The target is a protein from Actinomycetes annotated as Polyketide cyclase / dehydrase and lipid transport.

Target sequence: MAHAENEVSINRPANDVYAFLADGLNNKLWRPGVKNVALASGEAGNKGAVYSQTMAGPGGRTIAGDYEITAAEPGKRLDFQVIAGPARPTGSFTLNEADGGTTVRFALDLQPKGFMKLMGSMITKTMESEVGQLGQLKSVLEAQSV

Starting minibinder: ESEAEKEFRKLFKAFKKILKKLPEEDREEALAFFAVVIMYFLANNGGKLSPELEEELEAFYDEQ

Structure prediction before any mutation:
């Protein structure tokens, strides 16, 4: 089981941060490479919602990244499972409001399968880079007009 | 060339060695996985690579 996590403090209320994260259409604003994202089934931002998602890859390749929301606790927690693409981690956002801001923890877990077992350190470094995108989340949310 | 780019070049070399050893049926999924690796490297390096590295990656993928 490969694991990575990161944490940032965002100068916005937890409900605002949560609402931004729960709306998968916002992924274009902070997740790298997202070309298209749309609600495929379920109710937007709720447990059981499935978002179809594609990302741009090198050589004209399209990378699938559809995911399902597996837990949705407004202002507190948002969990997801990637259900398409070459790597299918589980992810968790945990929000804690303090001092008028929000601490966001982003954690990823992936069970390497098949040939991916040969790429262990590469997987871990890539997951660390992914949770590092919390810095972009912070920048986007703190730049928004309230 | 940045230190981050030197680290990435080590990963790319390692990936190419792994790819050569993989069965044919696993190559497309491995290439897709490494595309994710590239995507996150770019995101953490201001969305830019040296022109030399960018050309190498595009040529590599075009030939696969």

All structures and binding effects described here are computed predictions, not measurements.

## Variant 1: position 36

Swapping V to L at position 36, in the binder's second helix, is predicted to be helpful. Valine touches the target's I63. Leucine keeps that contact and also reaches P86, probably filling this nonpolar patch better, although the binder's Y40 loses touch with Q133. This becomes the template, the best design so far and the base for further swaps.

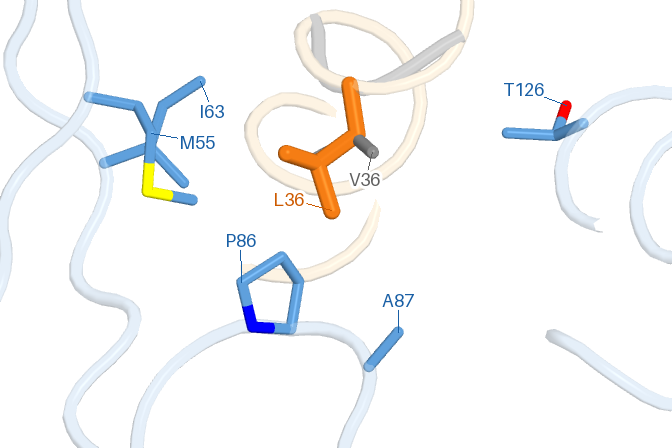
V to L at position 36 near target I63 and P86, with the old side chain gray, the new one orange and target residues blue. Throughout, dashed lines are the polar contacts of just the one model drawn; some don't hold up in repeat predictions, and the text doesn't count them.

## Variant 2: positions 33, 40, 43 and 62

With F to R at position 33, Y to F at 40, A to K at 43 and D to Q at 62, predicted affinity is far lower. No reliable complex emerges. The template's F33 sits among the target's P86, A87, F115, M116, M119 and I123, an oily setting that probably disfavors charged arginine. Phenylalanine at 40 also lacks the hydroxyl that bonds to target E130.

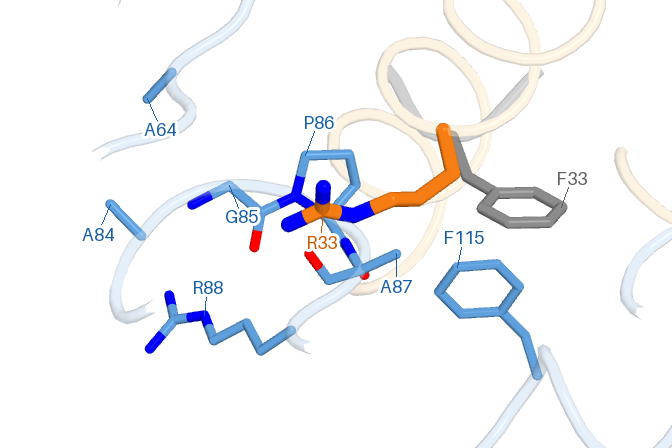
F to R at position 33, laid onto the template's pose near target P86, A87 and F115.

## Variant 3: position 58

E to N at position 58, in the third helix, is predicted to be harmless. Both side chains hydrogen-bond to the backbone of target G59, so the charge seems dispensable. With no clear gain, the template stays.

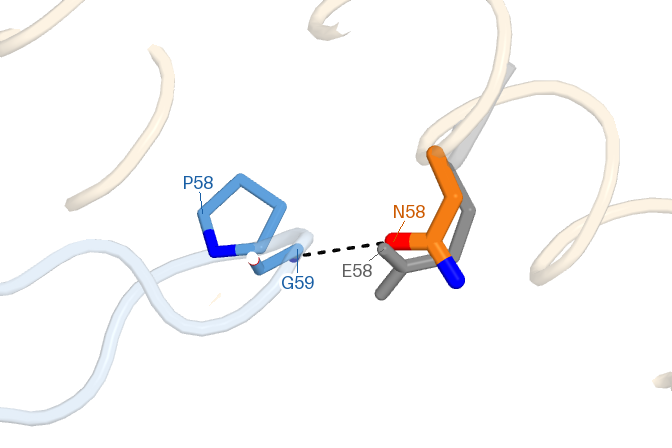
E to N at position 58, beside target P58 and G59.

## Variant 4: positions 29, 33, 34 and 64

Combining E to W at position 29, F to M at 33, F to A at 34 and Q to S at 64 is predicted to be very harmful. The binder's placement becomes uncertain. Losing both the F33 ring and the F34 ring, which rests against target M122, may strip too much from the hydrophobic core of the interface.

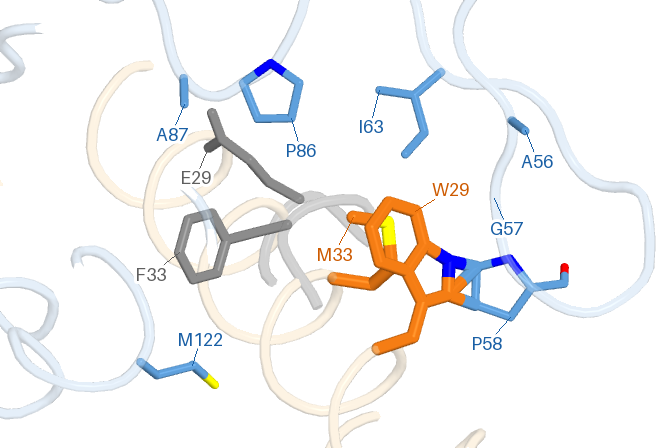
F to M at position 33 and E to W at 29, with target P58, I63, P86, A87 and M122.

## Variant 5: position 41

F to Y at position 41 leaves predicted affinity about the same. Neither ring makes lasting contact with the target, and the swap is not kept.

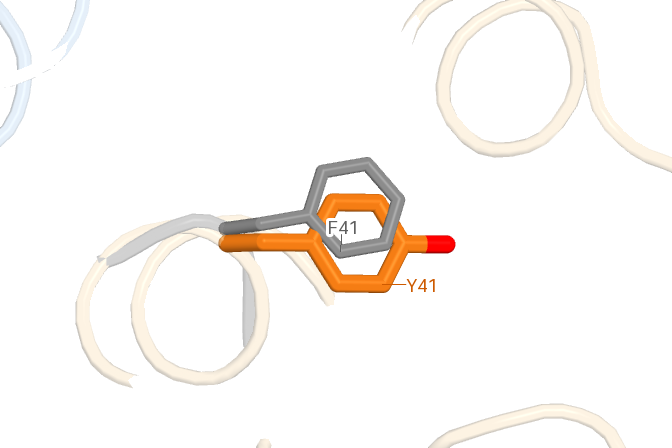
F to Y at position 41, with no target residue close enough to draw.

## Variant 6: position 29

E to Q at position 29 is predicted to be neutral. Glutamate lies against the target's P86 and F115, while glutamine keeps only F115. Neither partner is charged, which may explain the indifference. The template is unchanged.

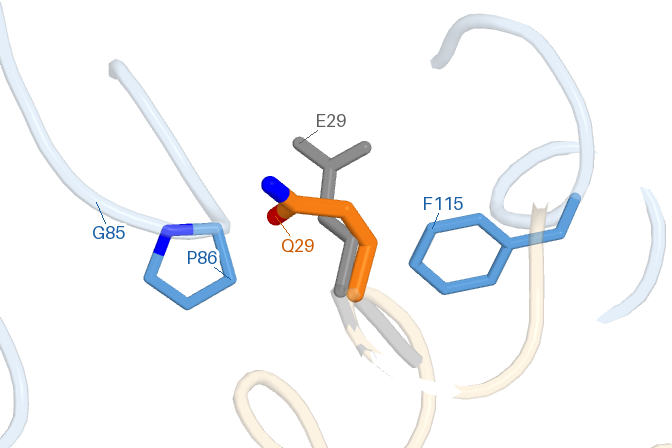
E to Q at position 29, near target P86 and F115.

## Variant 7: positions 11, 29, 40 and 58

A variant with L to P at position 11, E to K at 29, Y to E at 40 and E to V at 58 is predicted to bind far worse. The binder's E40 hydrogen-bonds to target S129 and Q133, but brings negative charge close to E130. Valine cannot keep the hydrogen bond to target G59, and proline may distort the first helix. Any of these could contribute.

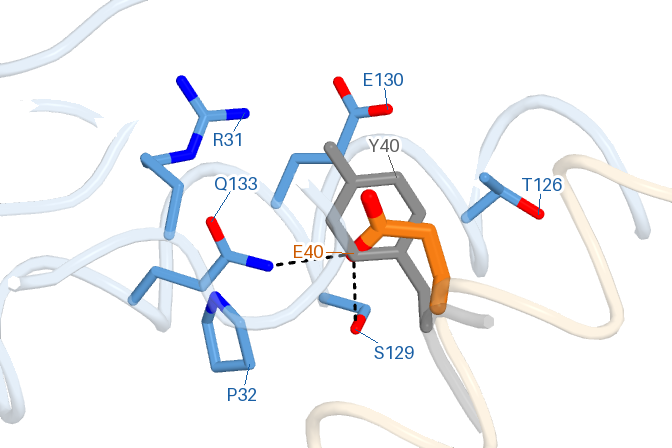
Y to E at position 40, among target T126, S129, E130 and Q133.

## Variant 8: positions 29, 33 and 34

After E to Q at position 29, F to H at 33 and F to Y at 34, predicted affinity is much lower. The complex has no dependable arrangement. Since the swap at 29 is neutral alone, suspicion falls on the more polar rings at 33 and 34, which face the target's methionines.

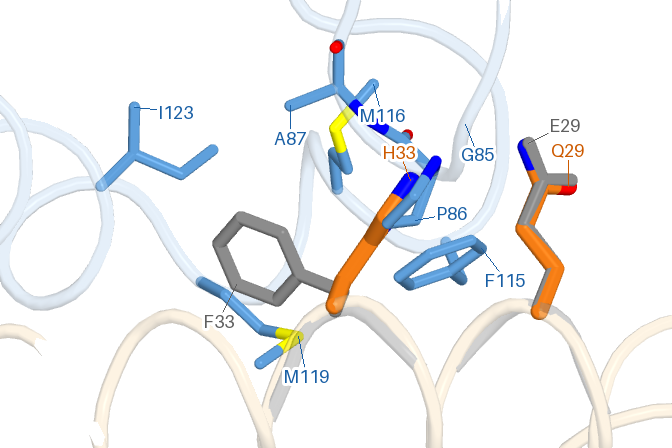
F to H at position 33 and E to Q at 29, laid onto the template's pose near target P86, F115 and M119.

## Variant 9: positions 14, 35, 43 and 58

With A to E at position 14, A to Q at 35, A to I at 43 and E to N at 58, predicted affinity is higher. E14 reaches target M122, Q35 adds target R61 to its contacts with P58 and I63, and I43 sets a larger nonpolar group against target P32. The binder's D62 gains a salt bridge to R61, though N58 only grazes the target and some packing against P32 and M122 disappears elsewhere.

The longer side chains plausibly fill spare room, but none can be credited individually. All four swaps enter the template.

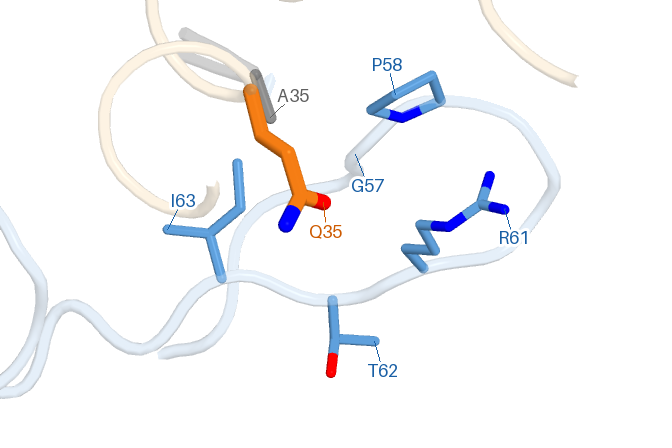
A to Q at position 35, beside target P58, R61 and I63.

## Variant 10: positions 29, 30, 39 and 62

E to I at position 29, A to L at 30, M to R at 39 and D to E at 62 are together predicted to be very harmful. R39 hydrogen-bonds to the backbone of target P32, but places a charge against nonpolar M55. E62 loses the salt bridge to target R61, and the binder's E14 and F33 slip off M122. These costs seem to outweigh the new bond.

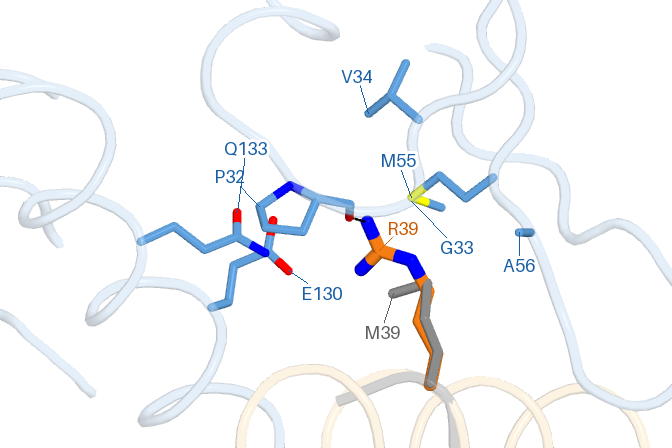
M to R at position 39, near target P32, G33 and M55.

## Variant 11: positions 11, 29 and 61

Swapping L to H at position 11, E to G at 29 and Y to F at 61 barely changes predicted affinity. H11 still touches target M122, and F61 still meets P58 and R61, suggesting its hydroxyl matters little. G29 gives up most of its contact, while the binder's E7 gains a salt bridge to target K125. The template stays.

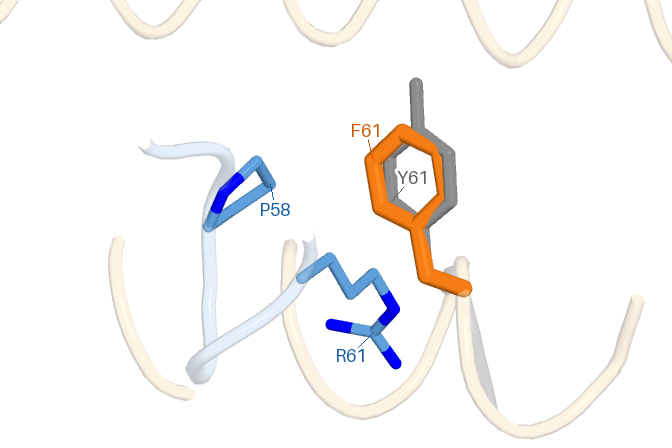
Y to F at position 61, against target P58 and R61.

## Variant 12: position 30

A to L at position 30, this time alone, is predicted to bind worse. Leucine extends beyond the target's F115 to M119, yet the binder's E14 loses M122 and its V37 loses T126. The extra bulk probably nudges the helices out of register, which may also contribute to the result for variant 10.

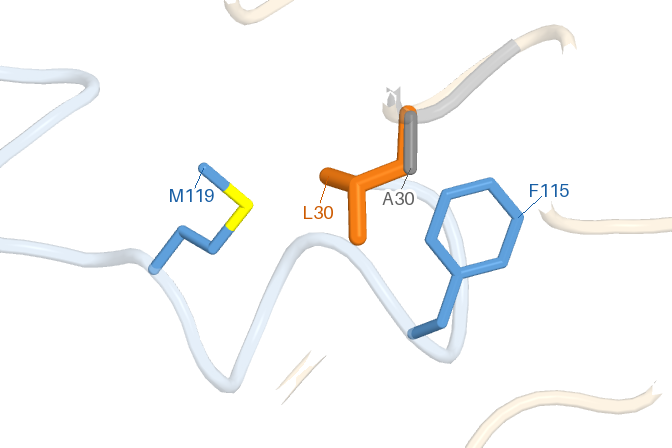
A to L at position 30, beside target F115 and M119.

## Variant 13: positions 29, 32 and 40

The combination of E to T at position 29, A to S at 32 and Y to H at 40 is predicted to bind better. Histidine keeps tyrosine's hydrogen bond to target E130 and adds one to S129, a good chemical match for this polar stretch of helix. T29 and S32 retain the old contacts around target P86, and the binder's D26 now touches F115. Histidine is a plausible cause, though it is not tested alone. This is the new template.

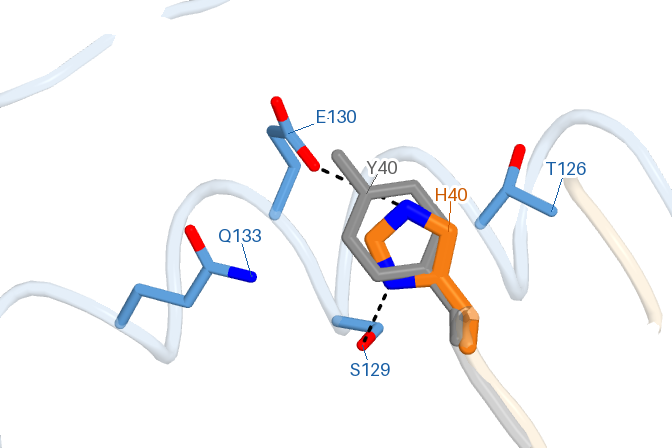
Y to H at position 40, among target T126, S129, E130 and Q133.

## Variant 14: positions 15, 26, 32 and 43

F to Y at position 15, D to N at 26, S to E at 32 and I to L at 43 give lower predicted affinity. Each keeps its target partner, and Y15 adds M122, while the binder's Y61 loses P58. The contacts offer no clear explanation.

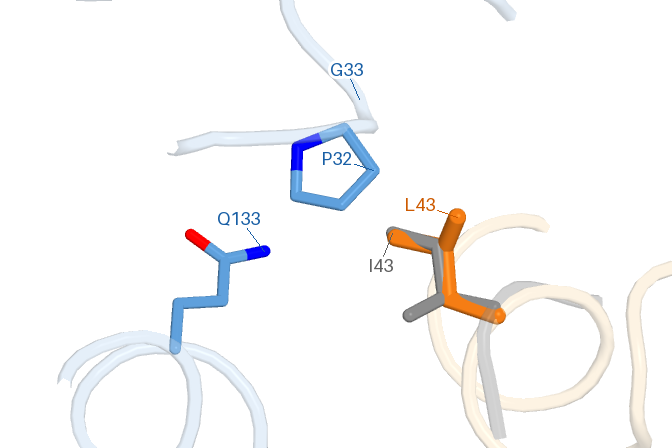
I to L at position 43, near target P32, G33 and Q133.

## Variant 15: positions 41, 42 and 44

Making F to Y at position 41, L to M at 42 and N to E at 44 is predicted to be harmless. Positions 41 and 42 stay off the interface, and glutamate preserves the hydrogen bond to target S129. None is carried forward.

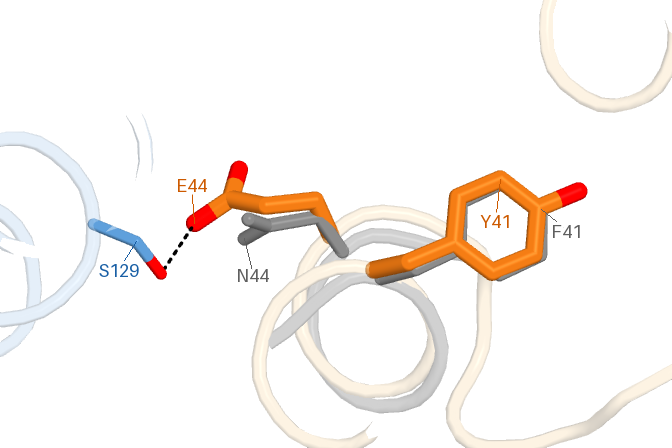
N to E at position 44 and F to Y at 41, with target S129.

## Variant 16: positions 34, 43, 61 and 62

Predicted affinity is lower with F to L at position 34, I to V at 43, Y to F at 61 and D to N at 62. L34 no longer reaches target M122, and N62 reduces the salt bridge with target R61 to a hydrogen bond. The binder's F33 and L36 also lose A87 and P86, respectively. New contacts from the first helix apparently do not compensate.

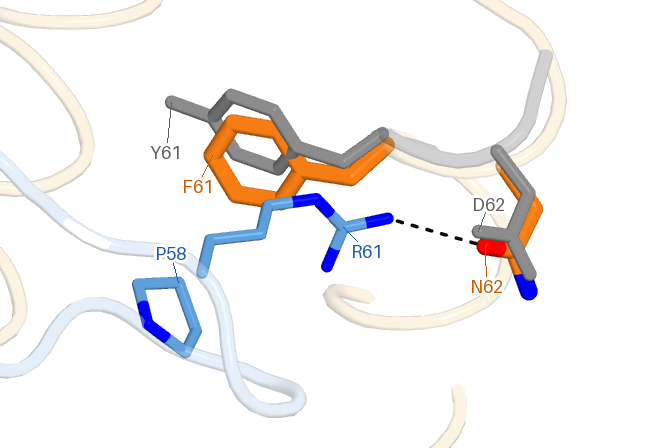
Y to F at position 61 and D to N at 62, near target P58 and R61.

## Variant 17: position 52

E to S at position 52 makes no real difference to predicted affinity. Neither side chain engages the target from this part of the third helix, and the template stays.

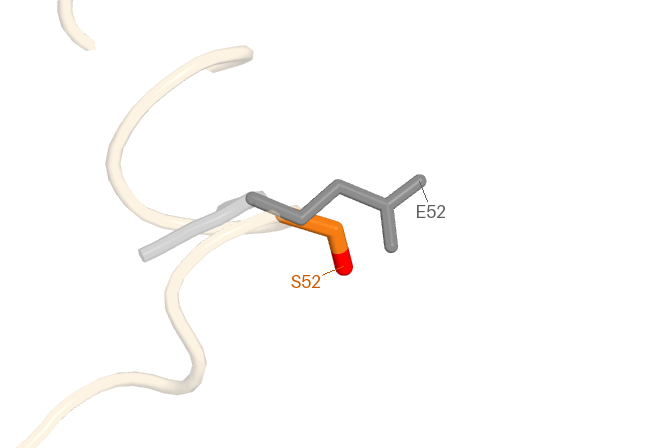
E to S at position 52, with no target residue close enough to draw.

## Variant 18: positions 33, 34, 36 and 62

With F to Y at position 33, F to V at 34, L to I at 36 and D to E at 62, the binder is predicted to bind far worse. I36 keeps its partners, but Y33 brings a hydroxyl into oily surroundings, and both it and V34 lose target M122. E62 again fails to pair with target R61. Poorer core packing and the missing salt bridge are likely contributors.

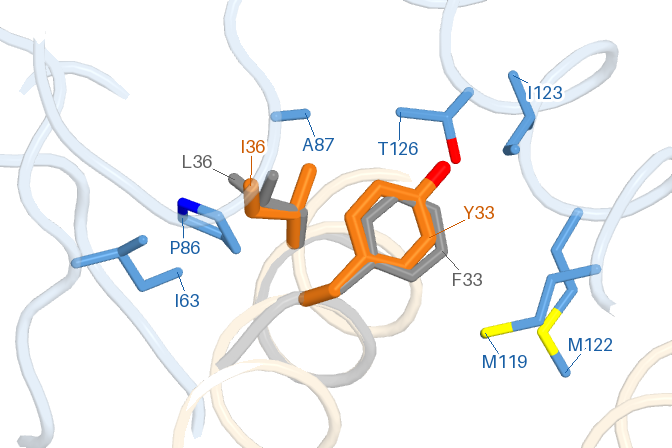
F to Y at position 33 and L to I at 36, with target I63, P86, M119, M122 and I123.

## What this target wants

The best design is variant 13, which includes the swaps from variants 1 and 9 and is predicted to bind far better than the start, with a confidently modelled interface.

Final sequence: ESEAEKEFRKLFKEFKKILKKLPEEDRETALSFFQLVIMHFLINNGGKLSPELEEELNAFYDEQ

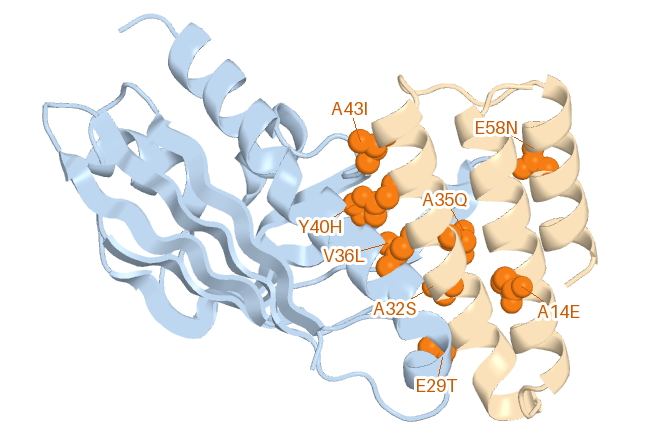
The whole final complex, with the target pale blue, the binder pale orange and side chains that differ from the start as orange spheres.

The predictions favor a hydrophobic center on the binder's second helix: F33 and F34 against the target's methionine-rich patch, and L36 spanning I63 and P86. Every variant replacing either phenylalanine fares worse, although always alongside other swaps. Position 30 is best left small, since leucine there adds a contact yet lowers predicted affinity.

Around that center, the favored design has a hydrogen-bonding histidine at 40 for target S129 and E130, a nonpolar isoleucine at 43 for P32, and Q35, an aromatic ring at 61 and D62 gathered around target R61. Positions 29, 41, 42 and 52 look tolerant, and 44 and 58 accept either an acid or an amide. The predictions argue against polar or charged groups at 33, smaller side chains at 34, an acid facing E130, and swaps at 62 that break the salt bridge.